The surface that the binder covers is a short stretch of helix and the loop that runs out of it, with a second loop at its margin. It belongs to an antibiotic biosynthesis monooxygenase from Actinomycetes, and the binder is a nanobody (VHH) of 115 residues. Every structure and binding effect described here is inferred by computation, not observed in an experiment.

The target sequence: MIYEHAILDVGESGDGFEAAFAKAKELIARTDGFRRITMSRCHETPGRYLMLVEWDSVAAHLENFRGSADFEQWRALMNPFYTAPPTVEHFTPIDGAAAPGPVVGSPDA

The starting nanobody: QLQLVESGGGLVQAGGSMRLSCAASRNTAGDSIGWHRQAPGKQRELVAKIYLDVALYADSVKGRFTISRDNTKNTVYLQMNSLKVEDTAVYYCAAIDFEHFKHYWGQGTQVTVSS

Co-folded model of the target and the binder:
């Protein structure tokens, strides 16, 4: 499993971008080797987003998705919003480098 | 590897019209291409851009400016109508190359709107 880490800048078009992503996520989600996607707003920089995708491998991203007809539809939905080229990198999780958070959700309050 | 050359700027009266052109050194059908502007003492801002026939405009220019593209001439146009003094700026053509993840800028053309 690897992470695709993408920084996306869309300027003042955040609402339109989020609506476009709501449609586009179905395209990436059906790709062979896809595991999970999240999209998050940057607190410090308006119009900046973190897209984090979990893939089976780098090849699942670069060959199975980017080589697909679904990727052409993805670009048509997403690329109109970008104000700068996306910054995309891939990361391998380090074994044993994660700690669980506190257990949450007990209704004692 | 992408060169952008702006033309069509100059002096115009408020309420007037002007068309800017951006000639690209190659086909840009797969790129996001458009116009930014920078007024004296201000940050550079997006004016309009187009990707696969989807156009986006800054709120300050909606209804007055129109971006269009002629792929047979590798040229992008900005039609500016109902010009205001506030539209005075240097206008830059810019492109995002999604194949190589690069941002390209032209040299800019001055637009001056007089009252």
């Amino acid at each position: 499993m690897i992470y695709e880490h993408a920084i996306l800048d869309v300027g003042e078009s955040g609402d339109g971008f989020e609506a476009a992503f709501a449609k586009a996520k179905e395209l990436i989600a059906r790709t062979d080797g896809f595991r999970r996607i999240t999209m998050s707003r940057c607190h410090e920089t308006p119009g900046r987003y973190l897209m984090l995708v979990e893939w089976d491998s780098v090849a699942a991203h670069l060959e199975n998705f980017r080589g697909s007809a679904d990727f052409e539809q993805w670009r048509a939905l997403m690329n109109p919003f970008y104000t700068a080229p996306p910054t995309v990198e891939h990361f391998t999780p380090i074994d044993g480098a994660a700690a669980p958070g506190p257990v949450v959700g007990s209704p004692d309050a | 590897q992408l060169q952008l050359v702006e033309s069509g700027g100059g002096l115009v009266q408020a309420g007037g019209s002007m068309r800017l052109s951006c000639a690209a050194s190659r086909n840009t059908a797969g790129d996001s291409i458009g116009w930014h502007r920078q007024a004296p003492g201000k940050q550079r801002e997006l004016v309009a851009k187009i990707y696969l026939d989807v156009a986006l405009y800054a709120d300050s220019v909606k209804g007055r400016f129109t971006i269009s593209r002629d792929n047979t001439k590798n040229t992008v146009y900005l039609q500016m109508n109902s010009l205001k003094v506030e539209d005075t700026a240097v206008y830059y053509c810019a492109a995002i190359d999604f194949e190589h993840f690069k941002h390209y800028w032209g040299q800019g053309t001055q637009v001056t709107v007089s009252s």

On the target, R75, A76, N79, P80 and F81 are helical, while S13 and the run from Y82 to P86 lie in loops. Numbering is sequential along each chain and follows no antibody scheme. All replacements are in the nanobody, and each variant is compared with the parent sequence, meaning the best design up to that point.

L56F+F98H enlarges a hydrophobic side chain in CDR2 and puts a more polar ring in CDR3. The starting nanobody cannot be placed reliably on the target, so neither old residue has known partners. In the model, the pair appears detrimental to binding. The variant's placement is also uncertain, and no contact explains the loss.

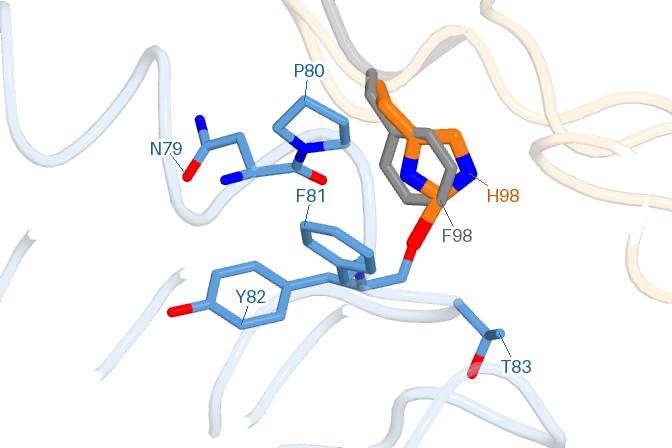
F98H near target N79 to T83, with the parent laid onto the variant's pose, the old side chain gray, the new one orange and target residues blue. The close-ups each come from a single predicted structure, whose polar contacts are dashed; the text goes by what most predictions agree on, which may be fewer bonds.

K49M+K102N removes a positive charge from each of CDR2 and CDR3, where the lysines have no assignable contacts. The predicted interface is likely worse than that of the parent sequence. No dependable binding mode emerges, and the effects of the two replacements cannot be separated.

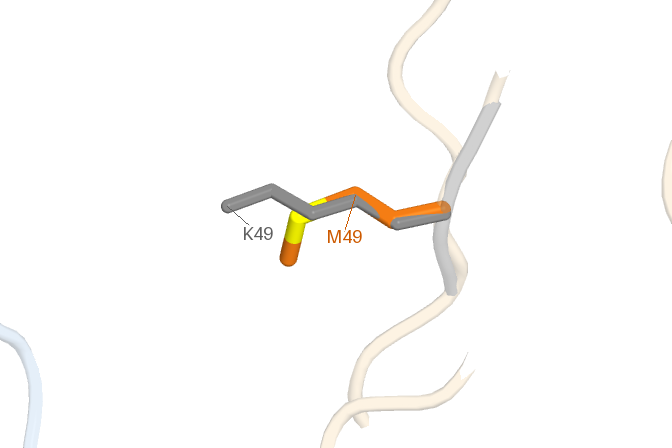
K49M, with the parent laid onto the variant's pose and no target residue near enough to draw.

Y51F+V54L+L56D reworks CDR2 at positions whose partners are undefined, deleting a hydroxyl, lengthening a branched chain and turning a leucine into an acid. With these changes, the modelled hold on the target loosens. The complex remains too uncertain to show why.

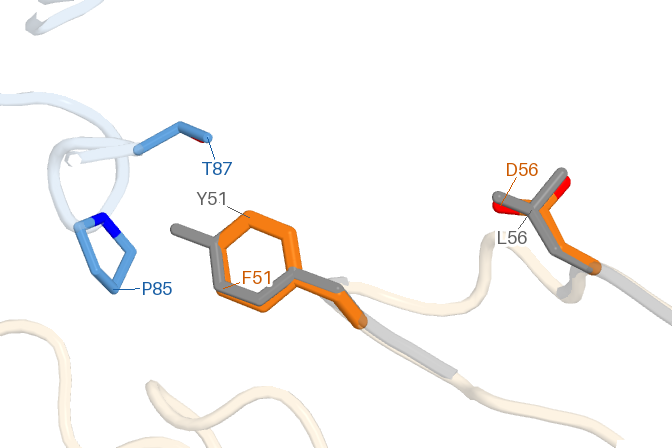
Y51F and L56D with target P85 and T87, the parent superposed on the variant.

K49L+Y51E+F101I makes CDR2 more negative and removes aromatic rings from CDR2 and CDR3, again with no established contacts to consult. Should the binder carry this set, its affinity is expected to fall. The variant finds no clear position on the target, leaving the cause open.

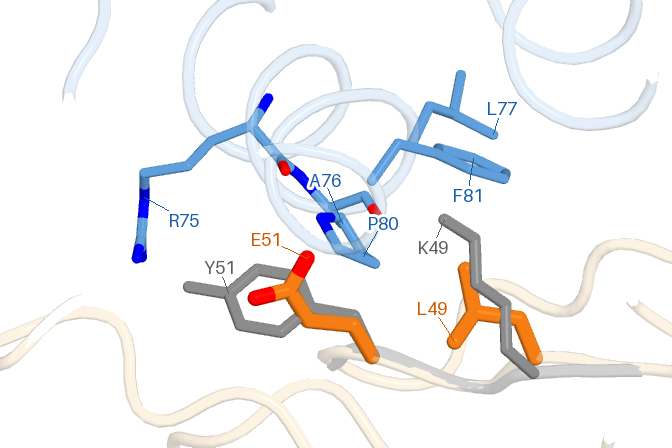
Y51E and K49L with target R75, A76, L77, P80 and F81, the parent superposed on the variant.

Y51W alone exchanges a CDR2 phenol, whose surroundings are unresolved, for the larger indole. The replacement appears harmful to predicted binding. The tryptophan acquires no trustworthy contacts, but the result suggests that aromatic character alone is not enough here.

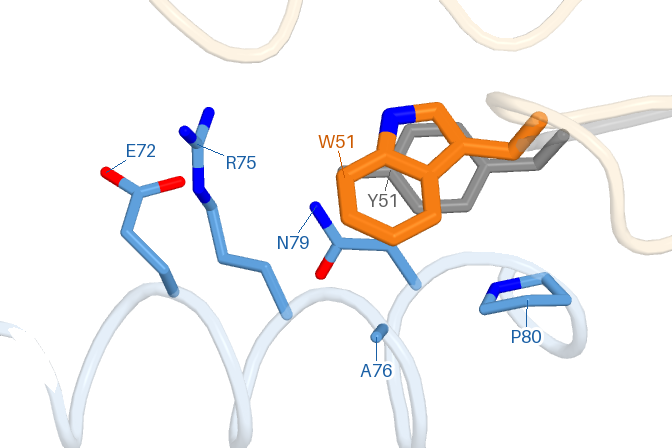
Y51W with target E72, R75, A76, N79 and P80.

K49M on its own keeps a long, flexible side chain while removing an amine that has no identified partner. The computed interface is likely poorer than that of the parent sequence. Although the geometry stays unsettled, the loss belongs to this position, which hints that the lysine's charge or hydrogen bonding is useful.

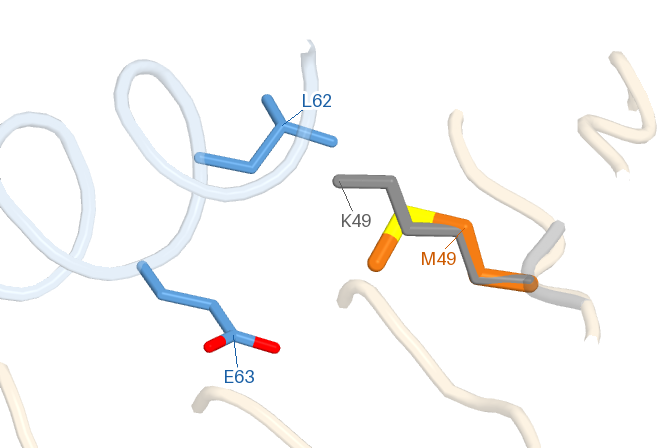
K49M with target L62 and E63, the parent laid onto the variant's pose.

F98L+H103A trades two CDR3 rings, neither with defined contacts, for smaller aliphatic groups. The binder's predicted grip weakens. Reduced packing surface is a possible reason, though there is no reliable complex to confirm it.

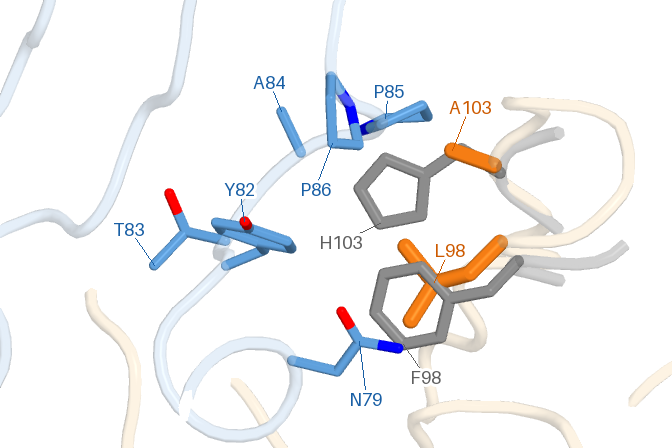
F98L and H103A with target N79 and Y82 to P86.

K49W+I96N+K102V puts a bulky ring in CDR2, while in CDR3 a hydrophobic residue becomes polar and a charged one hydrophobic. What the old side chains touch is unknown. A binder carrying all three is expected to lose affinity. Its placement is ambiguous, and no single replacement can be blamed.

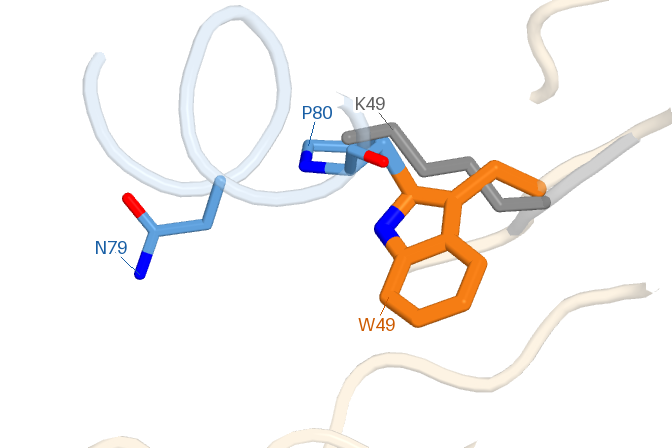
K49W with target N79 and P80, the parent superposed on the variant.

D31F+D53E alters two aspartates without known partners, making the one in CDR1 aromatic and lengthening the one in CDR2. The combination appears unfavorable to computed binding. It yields no interpretable contacts, and the starting nanobody remains the parent sequence.

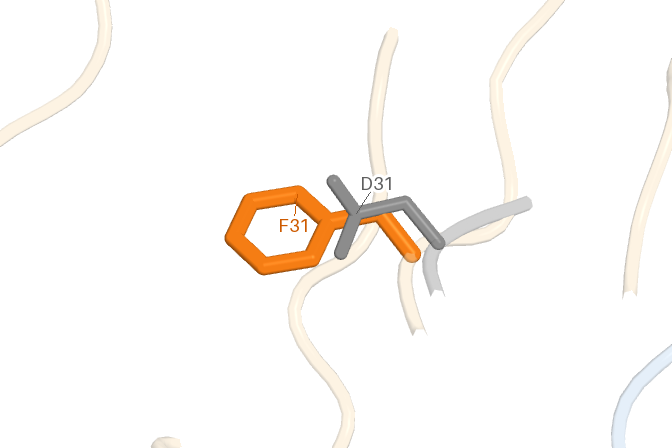
D31F, with no target residue near enough to draw.

S32Q replaces a short CDR1 hydroxyl, also without assignable contacts, with an amide on a longer stem. The predicted interface is likely far better than that of the parent sequence. The nanobody now takes a well-defined position, with its Q32 hydrogen bonded to the backbone of target N79, P80 and Y82. Where a helix ends, backbone carbonyls lack their usual helical partners, and glutamine plausibly has the reach and the donor group to satisfy them. S32Q is carried forward.

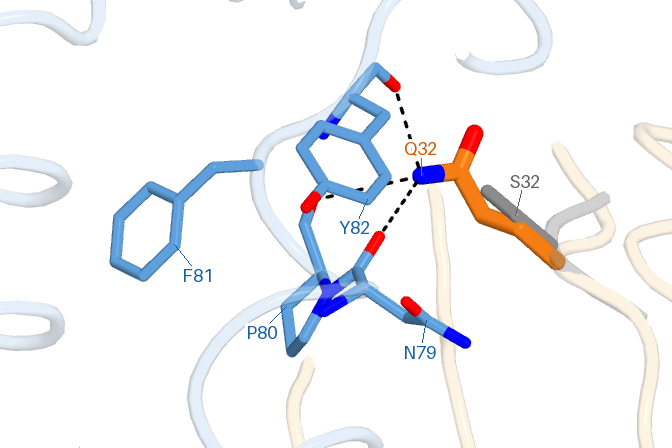
S32Q with target N79, P80, F81 and Y82.

F98V+F101M removes two aromatic rings from CDR3. In the new parent sequence, F98 rests against target N79, Y82 and P86, and F101 against target P85 and P86. With this pair, the modelled hold loosens greatly. The nanobody loses its defined position even though Q32 is present. Aromatic faces pack well on proline, so the glutamine probably needs such support, although the share of each ring is unresolved.

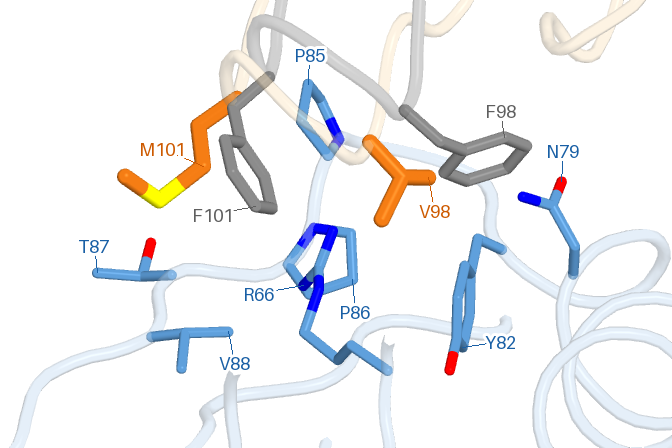
F98V and F101M with target residues including N79, Y82, P85 and P86.

Q32N+D53E shortens the amide that bonds to the backbone of target N79, P80 and Y82, and lengthens an acid with no lasting target contact. Should the binder carry both, its predicted affinity falls steeply. Yet binder N32 bonds to the same backbone stretch and E53 stays unengaged, so the contacts do not explain the loss. The shorter amide may impose poorer geometry, but D53E, also part of an earlier losing variant, may contribute.

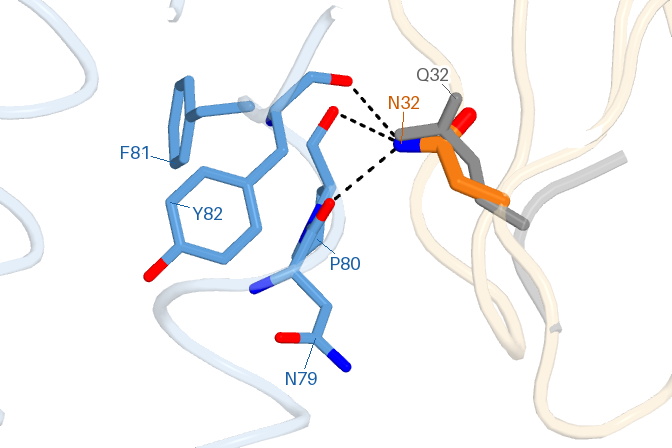
Q32N with target N79, P80, F81 and Y82.

Y51A+F98R+F101W changes three aromatic residues. Binder Y51 hydrogen bonds to target N79 and lies against N79 and P80, while the phenylalanines together cover target N79, Y82, P85 and P86. The set appears detrimental to modelled binding. The nanobody shifts: its A51 touches target P80, its R98 finds no steady partner, and its W101 lies along target Y82 to P85. Binder H36 and the backbone of binder L46 gain hydrogen bonds to target E12, and binder L52 meets target N79. However, binder Q32 loses its bonds to the backbone of target N79 and P80, and binder K49 its bond to that of target F81. The new contacts seem a poor exchange for those at the helix end.

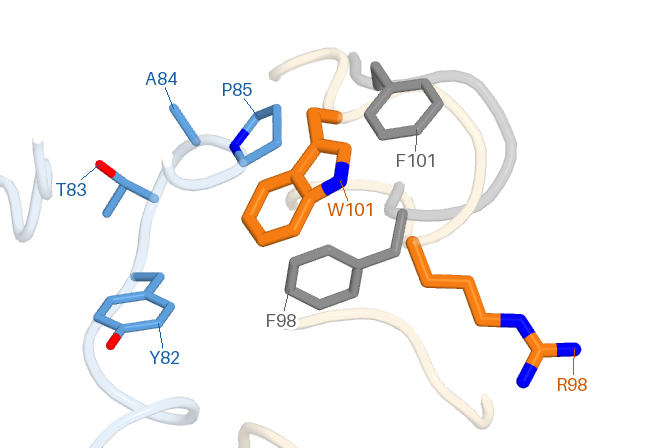
F101W and F98R with target Y82 to P85, the parent laid onto the variant's pose.

Q32F+I96R+F98I replaces the backbone-binding amide with a ring, puts a charge where I96 lies on target T83, A84 and P85, and removes the ring that meets target N79, Y82 and P86. The computed interface is likely far worse than that of the parent sequence. No reliable placement survives. Phenylalanine cannot supply the amide's hydrogen bonds, and arginine probably suits the largely nonpolar loop surface poorly, but any of the three could contribute.

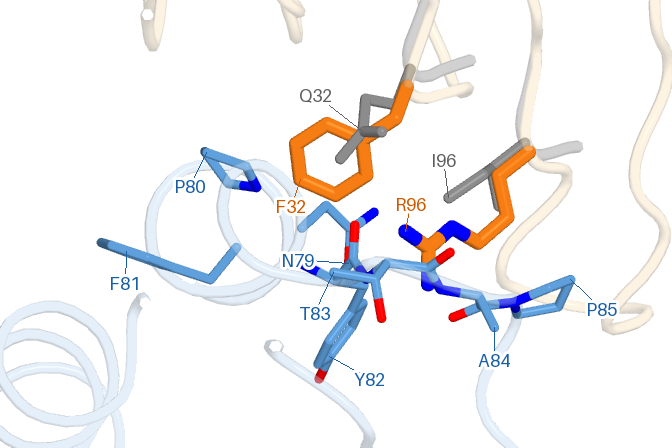
I96R and Q32F with target N79 to P85, the variant laid onto the parent's pose.

Q32I+Y51N+V54I alters three residues gathered around target P80. Binder Q32 bonds to the backbone there, Y51 engages both that proline and target N79, and V54 leans on the proline. With these replacements, the predicted hold slackens sharply. The binding mode becomes indeterminate, plausibly because hydrogen bonds and aromatic cover leave the helix end together.

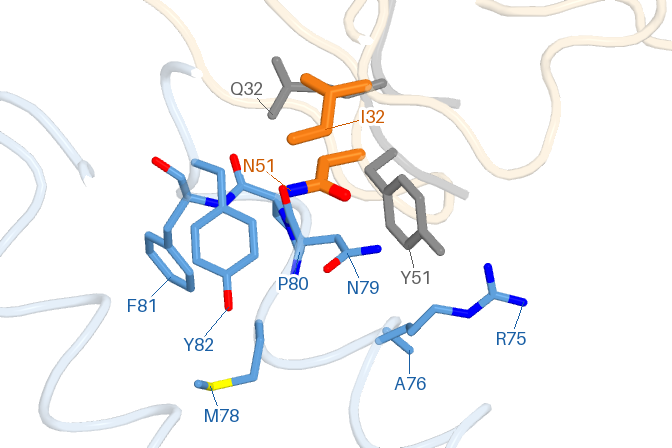
Y51N and Q32I with target R75, A76 and M78 to Y82, the variant laid onto the parent's pose.

A55P+F101S+H103M changes a CDR2 alanine with no steady contact, the ring lying on target P85 and P86, and a histidine that only grazes target T83 and P85. Should the binder carry this set, its affinity is expected to rise. Binder M103 now packs against target P85, while S101 merely brushes target P85 and P86. Binder P55 makes no lasting contact, and V54 loses its contact with target P80. Flexible, nonpolar methionine may fit the loop better than histidine, and proline may stiffen CDR2, but neither effect is isolated. All three replacements join the parent sequence.

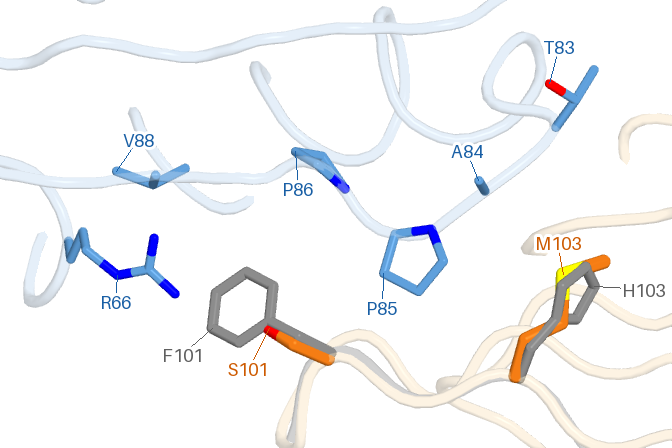
H103M and F101S with target residues including T83, A84, P85 and P86.

G30D+V54T adds an acid where a CDR1 glycine skims target R75, and swaps a methyl for a hydroxyl on the now unengaged valine. The pair appears beneficial to predicted binding. Binder T54 settles against target P80, and binder Y51 extends its packing to target A76. Binder D30 still only skims the arginine, so a salt bridge cannot be claimed. Closer seating of CDR2, longer-range charge attraction or both could account for the gain, and both replacements are kept.

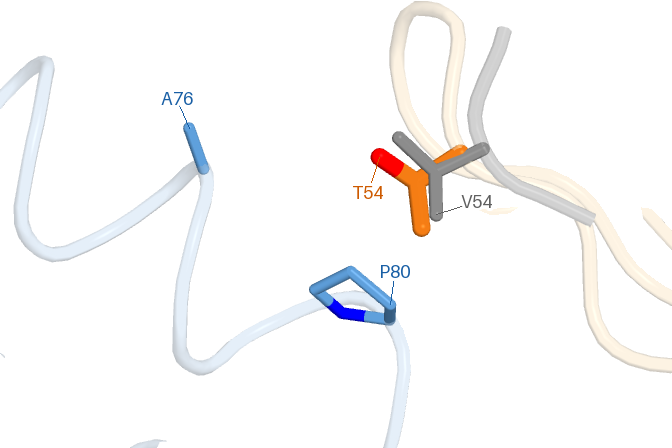
V54T with target A76 and P80.

Q32H substitutes an imidazole for the amide bonded to the backbone of target N79, P80 and Y82. The modelled interface is likely much worse than that of the parent sequence. This replacement alone is enough to leave the nanobody without a dependable position. Histidine can form hydrogen bonds, but its rigid ring presumably cannot present them as the long, flexible glutamine does.

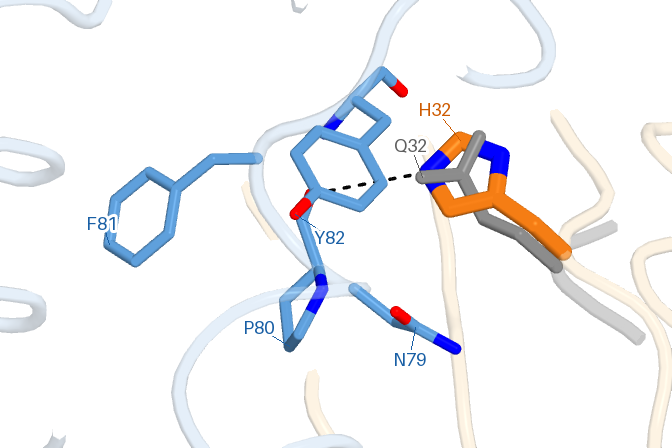
Q32H with target N79, P80, F81 and Y82.

The best design overall carries G30D+S32Q+V54T+A55P+F101S+H103M. It has a confidently modelled interface and is predicted to bind far better than the starting nanobody.

Its sequence: QLQLVESGGGLVQAGGSMRLSCAASRNTADDQIGWHRQAPGKQRELVAKIYLDTPLYADSVKGRFTISRDNTKNTVYLQMNSLKVEDTAVYYCAAIDFEHSKMYWGQGTQVTVSS

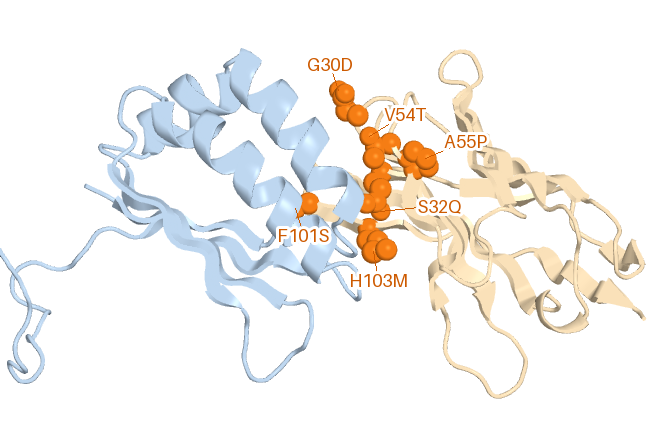
The whole final complex, with the target pale blue, the binder pale orange and side chains that differ from the start as orange spheres.

The predictions favor a binder that hydrogen bonds to the backbone at the end of the target's helix and packs on either side of it. Glutamine at binder position 32 is the clearest preference: serine and histidine are far poorer in direct comparisons, as are the combinations containing asparagine, phenylalanine or isoleucine. Lysine at 49 adds bonds to the backbone of target F81 and Y82, which a methionine side chain cannot make.

Over the helix, the favored arrangement has tyrosine at 51 covering target R75, A76, N79 and P80 and bonding to N79, with binder L52, T54 and L56 resting on target A76, P80 and F81 respectively. Over the loop it is hydrophobic: isoleucine at 96 along target Y82 to P85, phenylalanine at 98 against target N79, Y82 and P86, and methionine at 103 on target P85. These packing preferences rest mostly on modelled contacts and combined replacements, so they are less certain, and a ring at 101 is dispensable in at least one setting. The predictions counsel against putting charges at 51, 56, 96 or 98, stripping the rings from 51 and 98, and above all changing the reach or shape of the amide at 32.